# Side-chain choices for a minibinder against a bacterial pleckstrin homology domain

How does a small helical protein cover exposed hydrophobic side chains on β-strands while accommodating the lysines and arginines around them? That is the problem posed by this site on the bacterial pleckstrin homology domain-containing protein from Oscillibacter.

Target sequence: MKFCPLKTAAGEPAALAAEYRTARKTDVFRLGERHLFFRKRMTAYYVSYGEIDRFFRRVLMVPVRVSCCGGEMAVEHIVLCSGGEELAVVLLADPRTASSVMEALKERAPHAECVKPPDRDGGENG

Starting minibinder, 88 residues: GAEEERLQRLYMRLAKKVVEAADAVAAKYGPPDDDQAKTLKKVLRRILAAVPRDSAAEQKRALDIMIQLVGEVFSPGEFSEFMRLAGQ

Predicted structure:
Amino acid sequence: MKFCPLKTAAGEPAALAAEYRTARKTDVFRLGERHLFFRKRMTAYYVSYGEIDRFFRRVLMVPVRVSCCGGEMAVEHIVLCSGGEELAVVLLADPRTASSVMEALKERAPHAECVKPPDRDGGENG
Amino acid sequence: GAEEERLQRLYMRLAKKVVEAADAVAAKYGPPDDDQAKTLKKVLRRILAAVPRDSAAEQKRALDIMIQLVGEVFSPGEFSEFMRLAGQ
């Protein structure tokens, strides 16, 4: 298994691998002592909790119909940010899973903002 | 009308192809225990199962969202192969 940093590379590859092996799994994430991990394909991506300065749920609403009832189904992502950049957008299975992941991240990265950033207008000439 | 019904059949056929193509690419290019691919598979199948059967417009919106989700999980090269398979 290959390890790939989302931001700063860890200095000790063996320690990183050991941390991954003992990390607790929460849906697609593995919560290490110092790093958040998730696997995508053949790669385990990681970022230290200290490097995450914002994380939030991003929801896509999909229309659904079951018998006579219309409604919406939520498709959930967790967005991880550092320095105003989105490091990762991670699809989650359902809203309950998304809530569990948000709670775990609030505990591990209490310094980070856990709300969506406000909209920004780009600069424009005109 | 006949045009609406034709689009409904087309979009539902394409949605099934999207699920099949995503499964094929995940199996070909990733490990069998790929959590992201497993999550994608669950979500795509939930959308397909729940999509309204009587509205081409809503079916197309669901299809567009499904393709977007595939693009979020797959690398650009995997996504290109996915698009090739889904368009067959």

Every structure here is computed, and every binding outcome is inferred from those models rather than measured.

Binder helices 2 and 3 lie across the target's Val62, Pro63, Met73, Val75 and Leu91, while helix 4 and the loop after helix 1 meet target Arg41. Each mutant is compared with the parent sequence, meaning the best design up to that point.

## P52N + E72S

What happens when the binder's loop residue Pro52 becomes asparagine and Glu72 in helix 3 becomes serine?

Result: The pair is predicted to be neutral, and the parent sequence stays. Asn52 gives up proline's packing on target Pro63, Val64 and Arg65, and Ser72 loses the hydrogen bonds to target Lys40 and His77. The contacts do not explain why these losses cost so little.

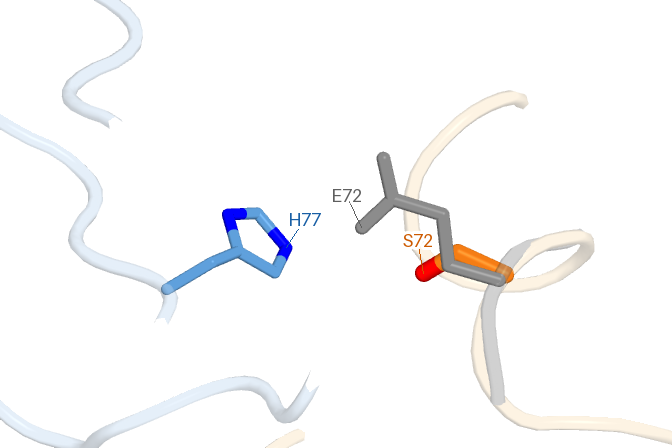
E72S beside target His77, with the old side chain in gray, the new one in orange and target residues in blue. Each close-up shows one of several predicted models, with close polar atoms joined by dashes; the text goes by what most predictions agree on, which may be fewer bonds.

## T39N + L40W

How does binder helix 2 fare with asparagine for Thr39 and tryptophan for Leu40?

Result: This mutant ranks lower. Thr39 rests against target Leu91, Leu92 and Ala93, whereas Asn39 reaches only Ala93. Trp40, despite its size, merely grazes target Leu91, where leucine packs. Poorer coverage of this nonpolar patch is a plausible cause, through either change.

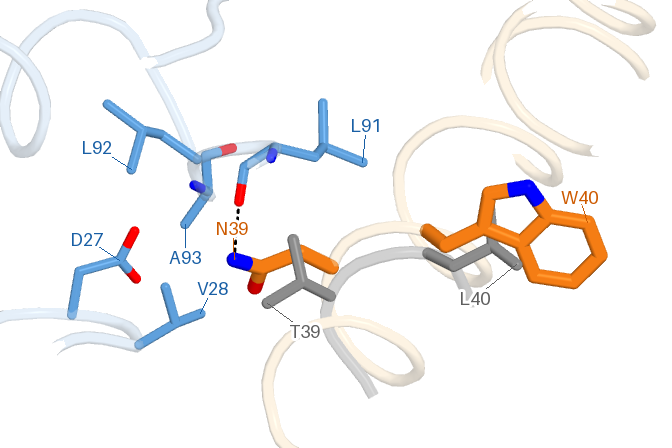
T39N + L40W with target Val28, Leu91, Leu92 and Ala93.

## R61K + E72K

What do lysines in place of Arg61 and Glu72 do to binder helix 3?

Result: The mutant comes out behind in the prediction. Lys61 still lies against target Pro63 but lacks arginine's hydrogen bond to the target's Met61 backbone. Lys72 loses the hydrogen bonds to target Lys40 and His77, and its positive charge may be unwelcome near Lys40.

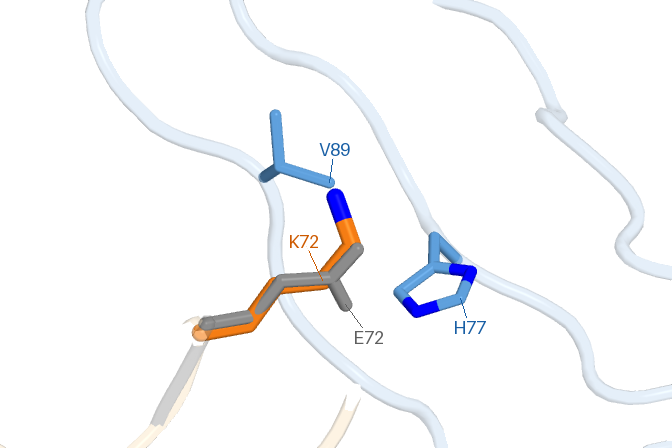
E72K near target His77 and Val89.

## R46E + F74L

Does it matter if binder Arg46 in helix 2 becomes glutamate and loop residue Phe74 becomes leucine?

Result: The pair is predicted to be beneficial, and both changes are carried forward. Glu46 keeps the packing on target Met73, while binder Lys42 takes over the hydrogen bond to the target's Ala93 backbone. Position 74 only brushes the target with either side chain. Removing a positive charge near a basic surface may help, but neither change is tested alone.

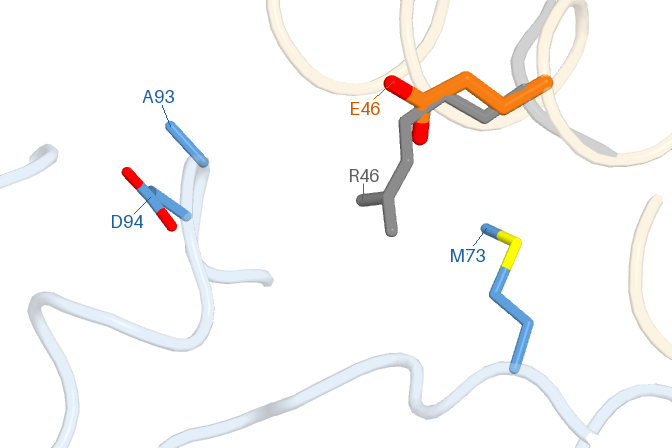
R46E with target Met73, Ala93 and Asp94.

## L40R + R61G

What follows from putting arginine at binder position 40 and glycine at 61?

Result: The mutant ranks far lower. Arg40 packs on target Leu91, which leucine here only skims, but Gly61 loses hold of target Pro63. Binder Ala26 and Asp34 also lose polar links to target Arg41. Glycine may loosen helix 3 as well as remove a contact.

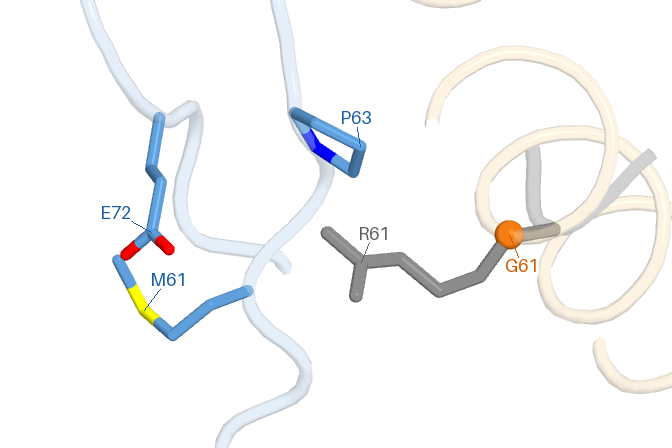
R61G near target Met61 and Pro63.

## V51L

Is there any effect from lengthening binder Val51, in the loop after helix 2, to leucine?

Result: V51L comes out ahead in the prediction and joins the parent sequence. Valine has only a glancing contact with target Pro63, and leucine an equally faint one with target Arg65. The gain belongs to this change, although the contacts do not account for it.

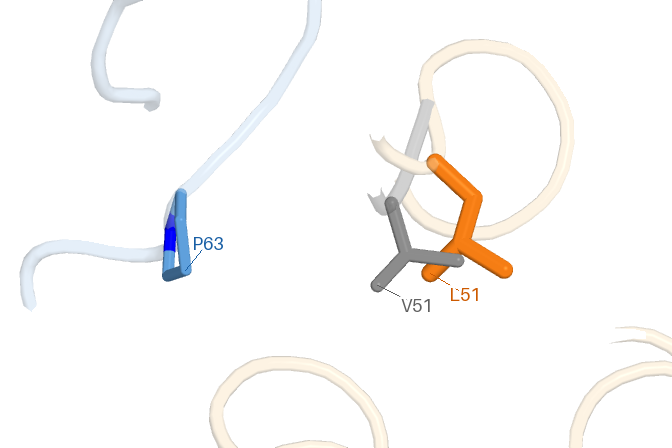
V51L near target Pro63.

## I47Y

How does tyrosine compare with Ile47 in binder helix 2?

Result: It is predicted to be strongly deleterious. Tyr47 retains isoleucine's contacts with target Val62 and Met73 and adds Val75, while binder Asp34 loses its packing on target Lys40. A bulky ring with a polar hydroxyl probably fits this hydrophobic patch poorly, even though it touches more residues.

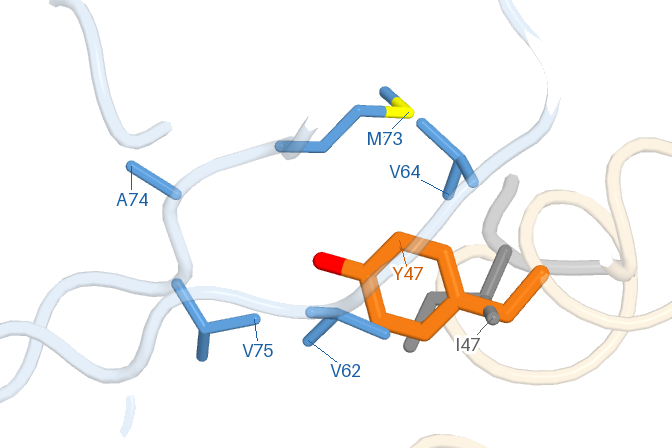
I47Y among target Val62, Val64, Met73 and Val75.

## L40Y + L74F

What if binder Leu40 becomes tyrosine while position 74 returns to phenylalanine?

Result: The mutant ranks below the parent sequence. Tyr40 hardly reaches target Leu91, much like leucine, and Phe74 gains only a light touch on target Arg41. Binder Asp34 loses its salt bridge to that arginine. Both rings appear to add bulk without useful packing.

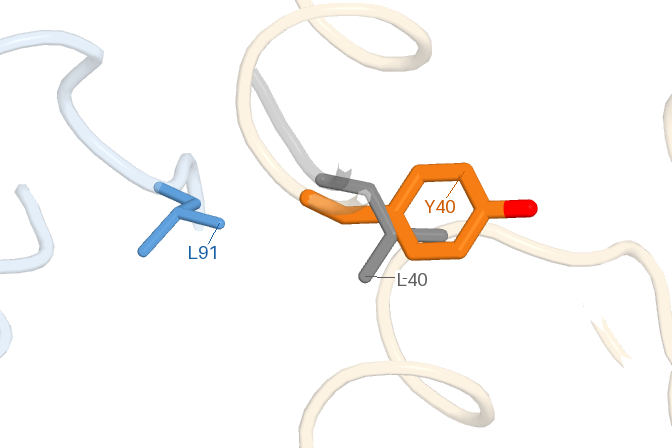
L40Y beside target Leu91.

## A62L + E72S

How does E72S fare alongside leucine in place of Ala62, also in binder helix 3?

Result: This pair comes out far behind in the prediction. Ala62 sits against target Pro63, but Leu62 makes no stable contact, and binder Pro52 loses that proline too. Ser72 keeps a hydrogen bond to target His77 but not Lys40. Since E72S belongs to an earlier neutral pair, crowding at position 62 is the likelier cause, though it is not isolated.

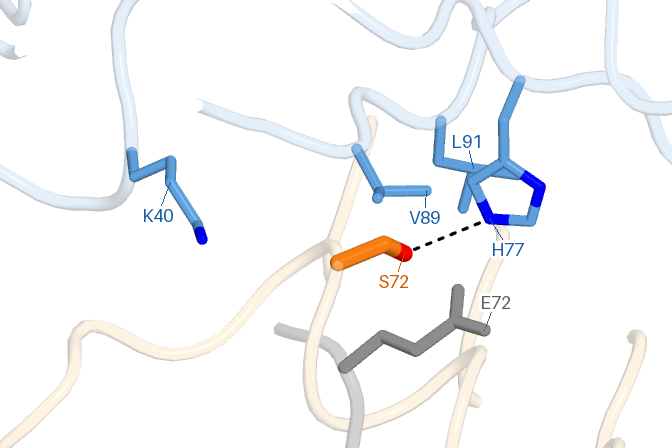
E72S with target Lys40, His77, Val89 and Leu91.

## L69V

What does shortening Leu69 to valine do in binder helix 3?

Result: The change is predicted to be deleterious. The side chain trades its packing on target Val75 for Leu91, and new backbone hydrogen bonds elsewhere do not compensate. Leucine's longer reach, or its greater preference for helices, may explain the difference.

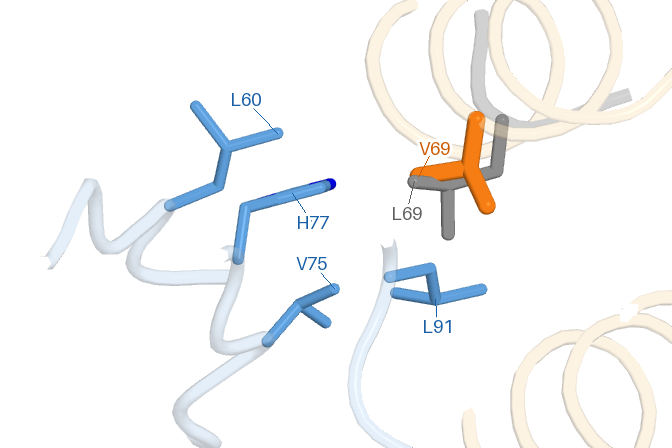
L69V among target Leu60, Val75, His77 and Leu91.

## E5R + T39A

Where does a mutant rank with arginine for Glu5 in binder helix 1 and alanine for Thr39?

Result: It ranks higher and becomes the parent sequence. Position 5 has no lasting target contact in either form. Ala39 preserves threonine's packing on target Leu91 and Ala93, and the backbone of binder Ala49 gains a hydrogen bond to target Arg65. A small, nonpolar helix former plausibly suits position 39, but Arg5 may contribute indirectly.

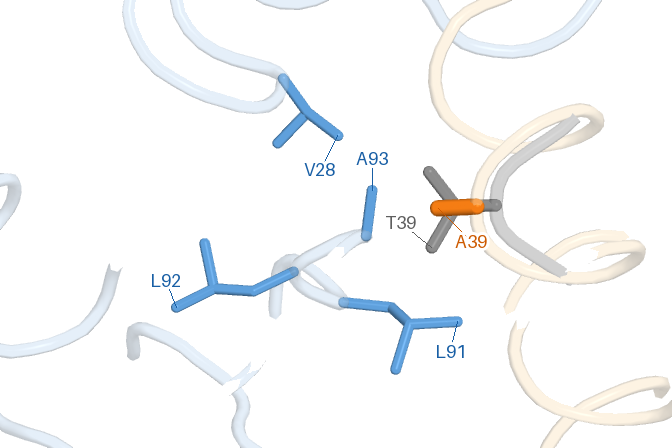
T39A with target Val28, Leu91, Leu92 and Ala93.

## Y29W

Does exchanging binder Tyr29 for tryptophan, in the loop after helix 1, make a difference?

Result: The mutant comes out behind in the prediction. Tyrosine lightly touches target Arg41 and Met42, and tryptophan only Arg41. Backbone hydrogen bonds from binder Ala26 to target Arg41 and from binder Glu72 to target Lys40 disappear, suggesting that the larger ring shifts its surroundings.

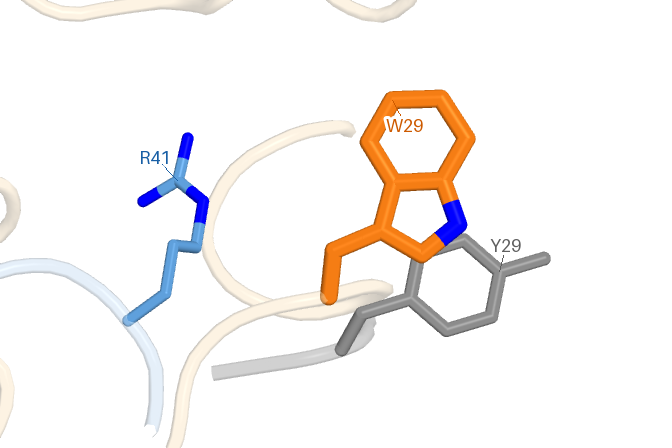
Y29W beside target Arg41.

## V43L + E78D

What comes of leucine for Val43 in binder helix 2 together with aspartate for Glu78 in helix 4?

Result: The pair ranks lower. Leu43 still meets target Val75 and Leu91. Asp78 keeps the salt bridge to target Arg41 but no longer packs against it, and binder Ala26 and Pro31 lose contacts there too. Either change in length could disturb the fit around that arginine.

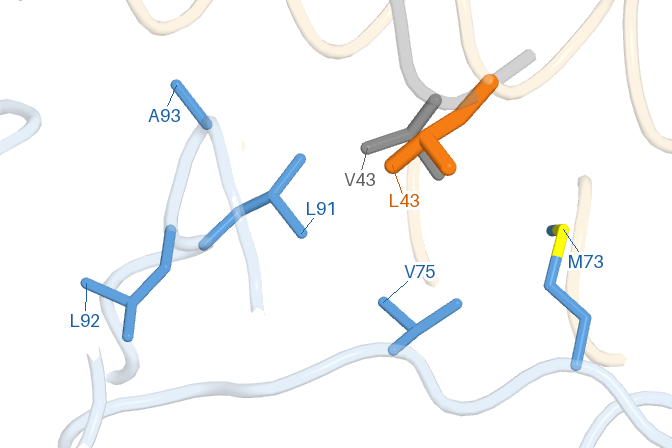
V43L among target Met73, Val75 and Leu91.

## G30Y + R61E

How does the binder respond to tyrosine at loop residue Gly30 and glutamate at position 61?

Result: The combination is predicted to be deleterious. Tyr30 packs against target Arg41, which glycine scarcely reaches, and Glu61 stays on target Pro63. However, binder Ala26 and Asp34 lose polar links to target Arg41, as does binder Gln36 to target Arg39. The loop may need glycine's flexibility, though the charge reversal could also matter.

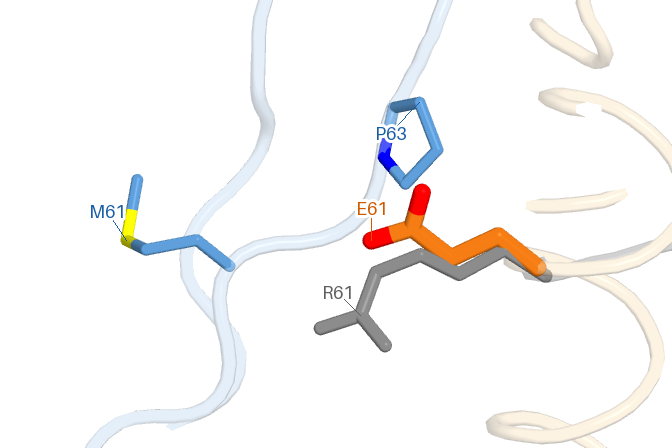
R61E near target Met61 and Pro63.

## L40E + R53L

What happens with glutamate for binder Leu40 and leucine for loop residue Arg53?

Result: This mutant ranks lower. Leu53 keeps the packing on target Arg65 and removes a close pairing of positive charges. Glu40, however, largely loses target Leu91, on which Leu40 packs in this parent sequence. A charge beside that nonpolar residue may outweigh any relief at position 53.

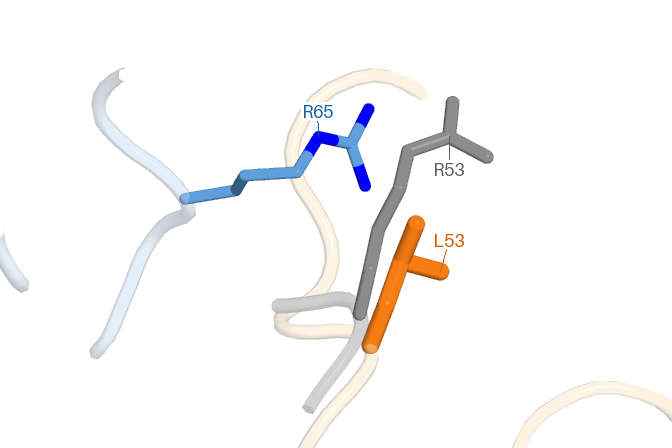
R53L beside target Arg65.

## E46T

How does threonine compare with glutamate at binder position 46?

Result: The change is predicted to be neutral, so Glu46 stays. Both residues lie against target Met73. Binder Ile47 regains contact with that methionine, while binder Lys42 loses its hydrogen bond to target Ala93. A negative charge at position 46 therefore seems dispensable.

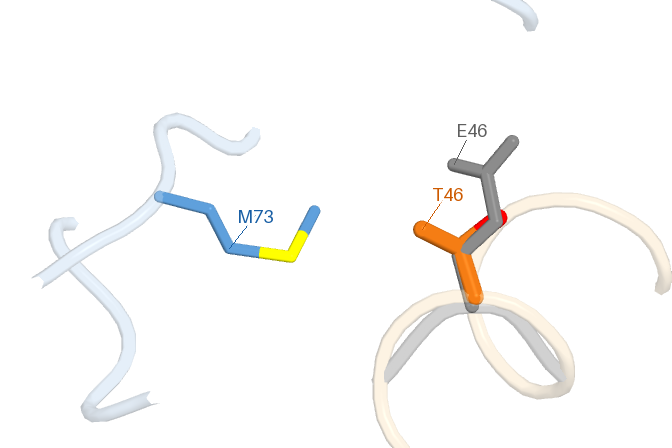
E46T beside target Met73.

## A39W + A50D

What is the effect of replacing Ala39 with tryptophan and Ala50 with aspartate in binder helix 2?

Result: The mutant falls far behind in the prediction. Trp39 adds target Val75 to its contacts, and Asp50 forms a salt bridge with target Arg65 but loses Cys68. Meanwhile, binder Asp34 loses its packing and hydrogen bond with target Arg41. Larger side chains at these close approaches may displace the helix.

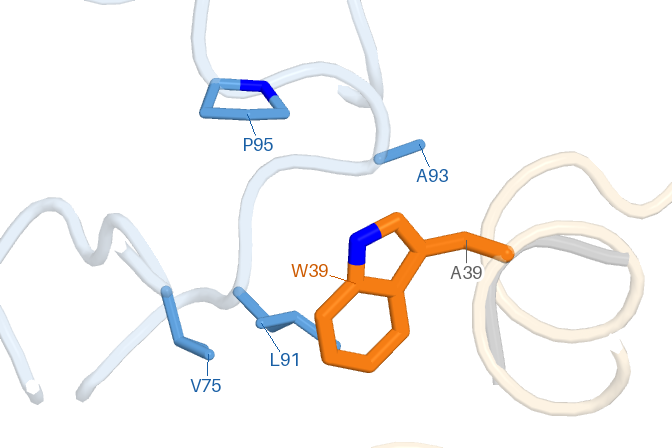
A39W, with the old binder laid onto the new pose, near target Val75, Leu91, Ala93 and Pro95.

## E5R + T39A + R46E + V51L + F74L

The best design overall carries these changes. It ranks far higher than the start, and its interface is predicted with confidence.

Final sequence: GAEERRLQRLYMRLAKKVVEAADAVAAKYGPPDDDQAKALKKVLREILAALPRDSAAEQKRALDIMIQLVGEVLSPGEFSEFMRLAGQ

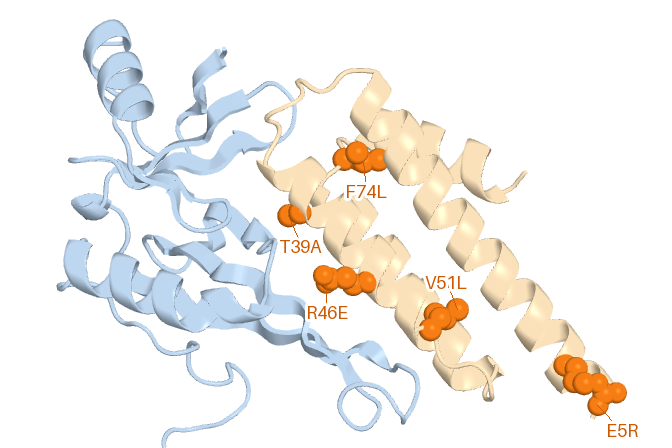
The whole final complex, with the target in pale blue, the binder in pale orange and side chains that differ from the start as orange spheres.

## What this target wants from a binder

The predictions favor a center of moderately sized aliphatic side chains: binder Leu40, Val43, Ile47, Ile65 and Leu69 against target Val62, Val75 and Leu91. They favor alanine at binder positions 39, 50 and 62, and arginine at 61 beside target Pro63, although that evidence comes from paired changes. Leucine is preferred to valine at binder position 51, while position 46 accepts glutamate or threonine against target Met73.

Around this center, the favored model meets basic residues with acidic ones. Binder Asp33 pairs with target Arg39, binder Asp35 with target Lys25 and Arg30, and binder Asp34 and Glu78 with target Arg41. Backbone hydrogen bonds to target Arg39, Lys40, Arg41 and Arg65 complete the rim.

In the binder, the predictions disfavor tyrosine at 47, valine at 69 and tryptophan at 29, and every mutant that replaces Leu40 or Arg61 ranks lower. Added bulk deserves particular caution when it gains a local contact but costs the polar network around target Lys40 and Arg41.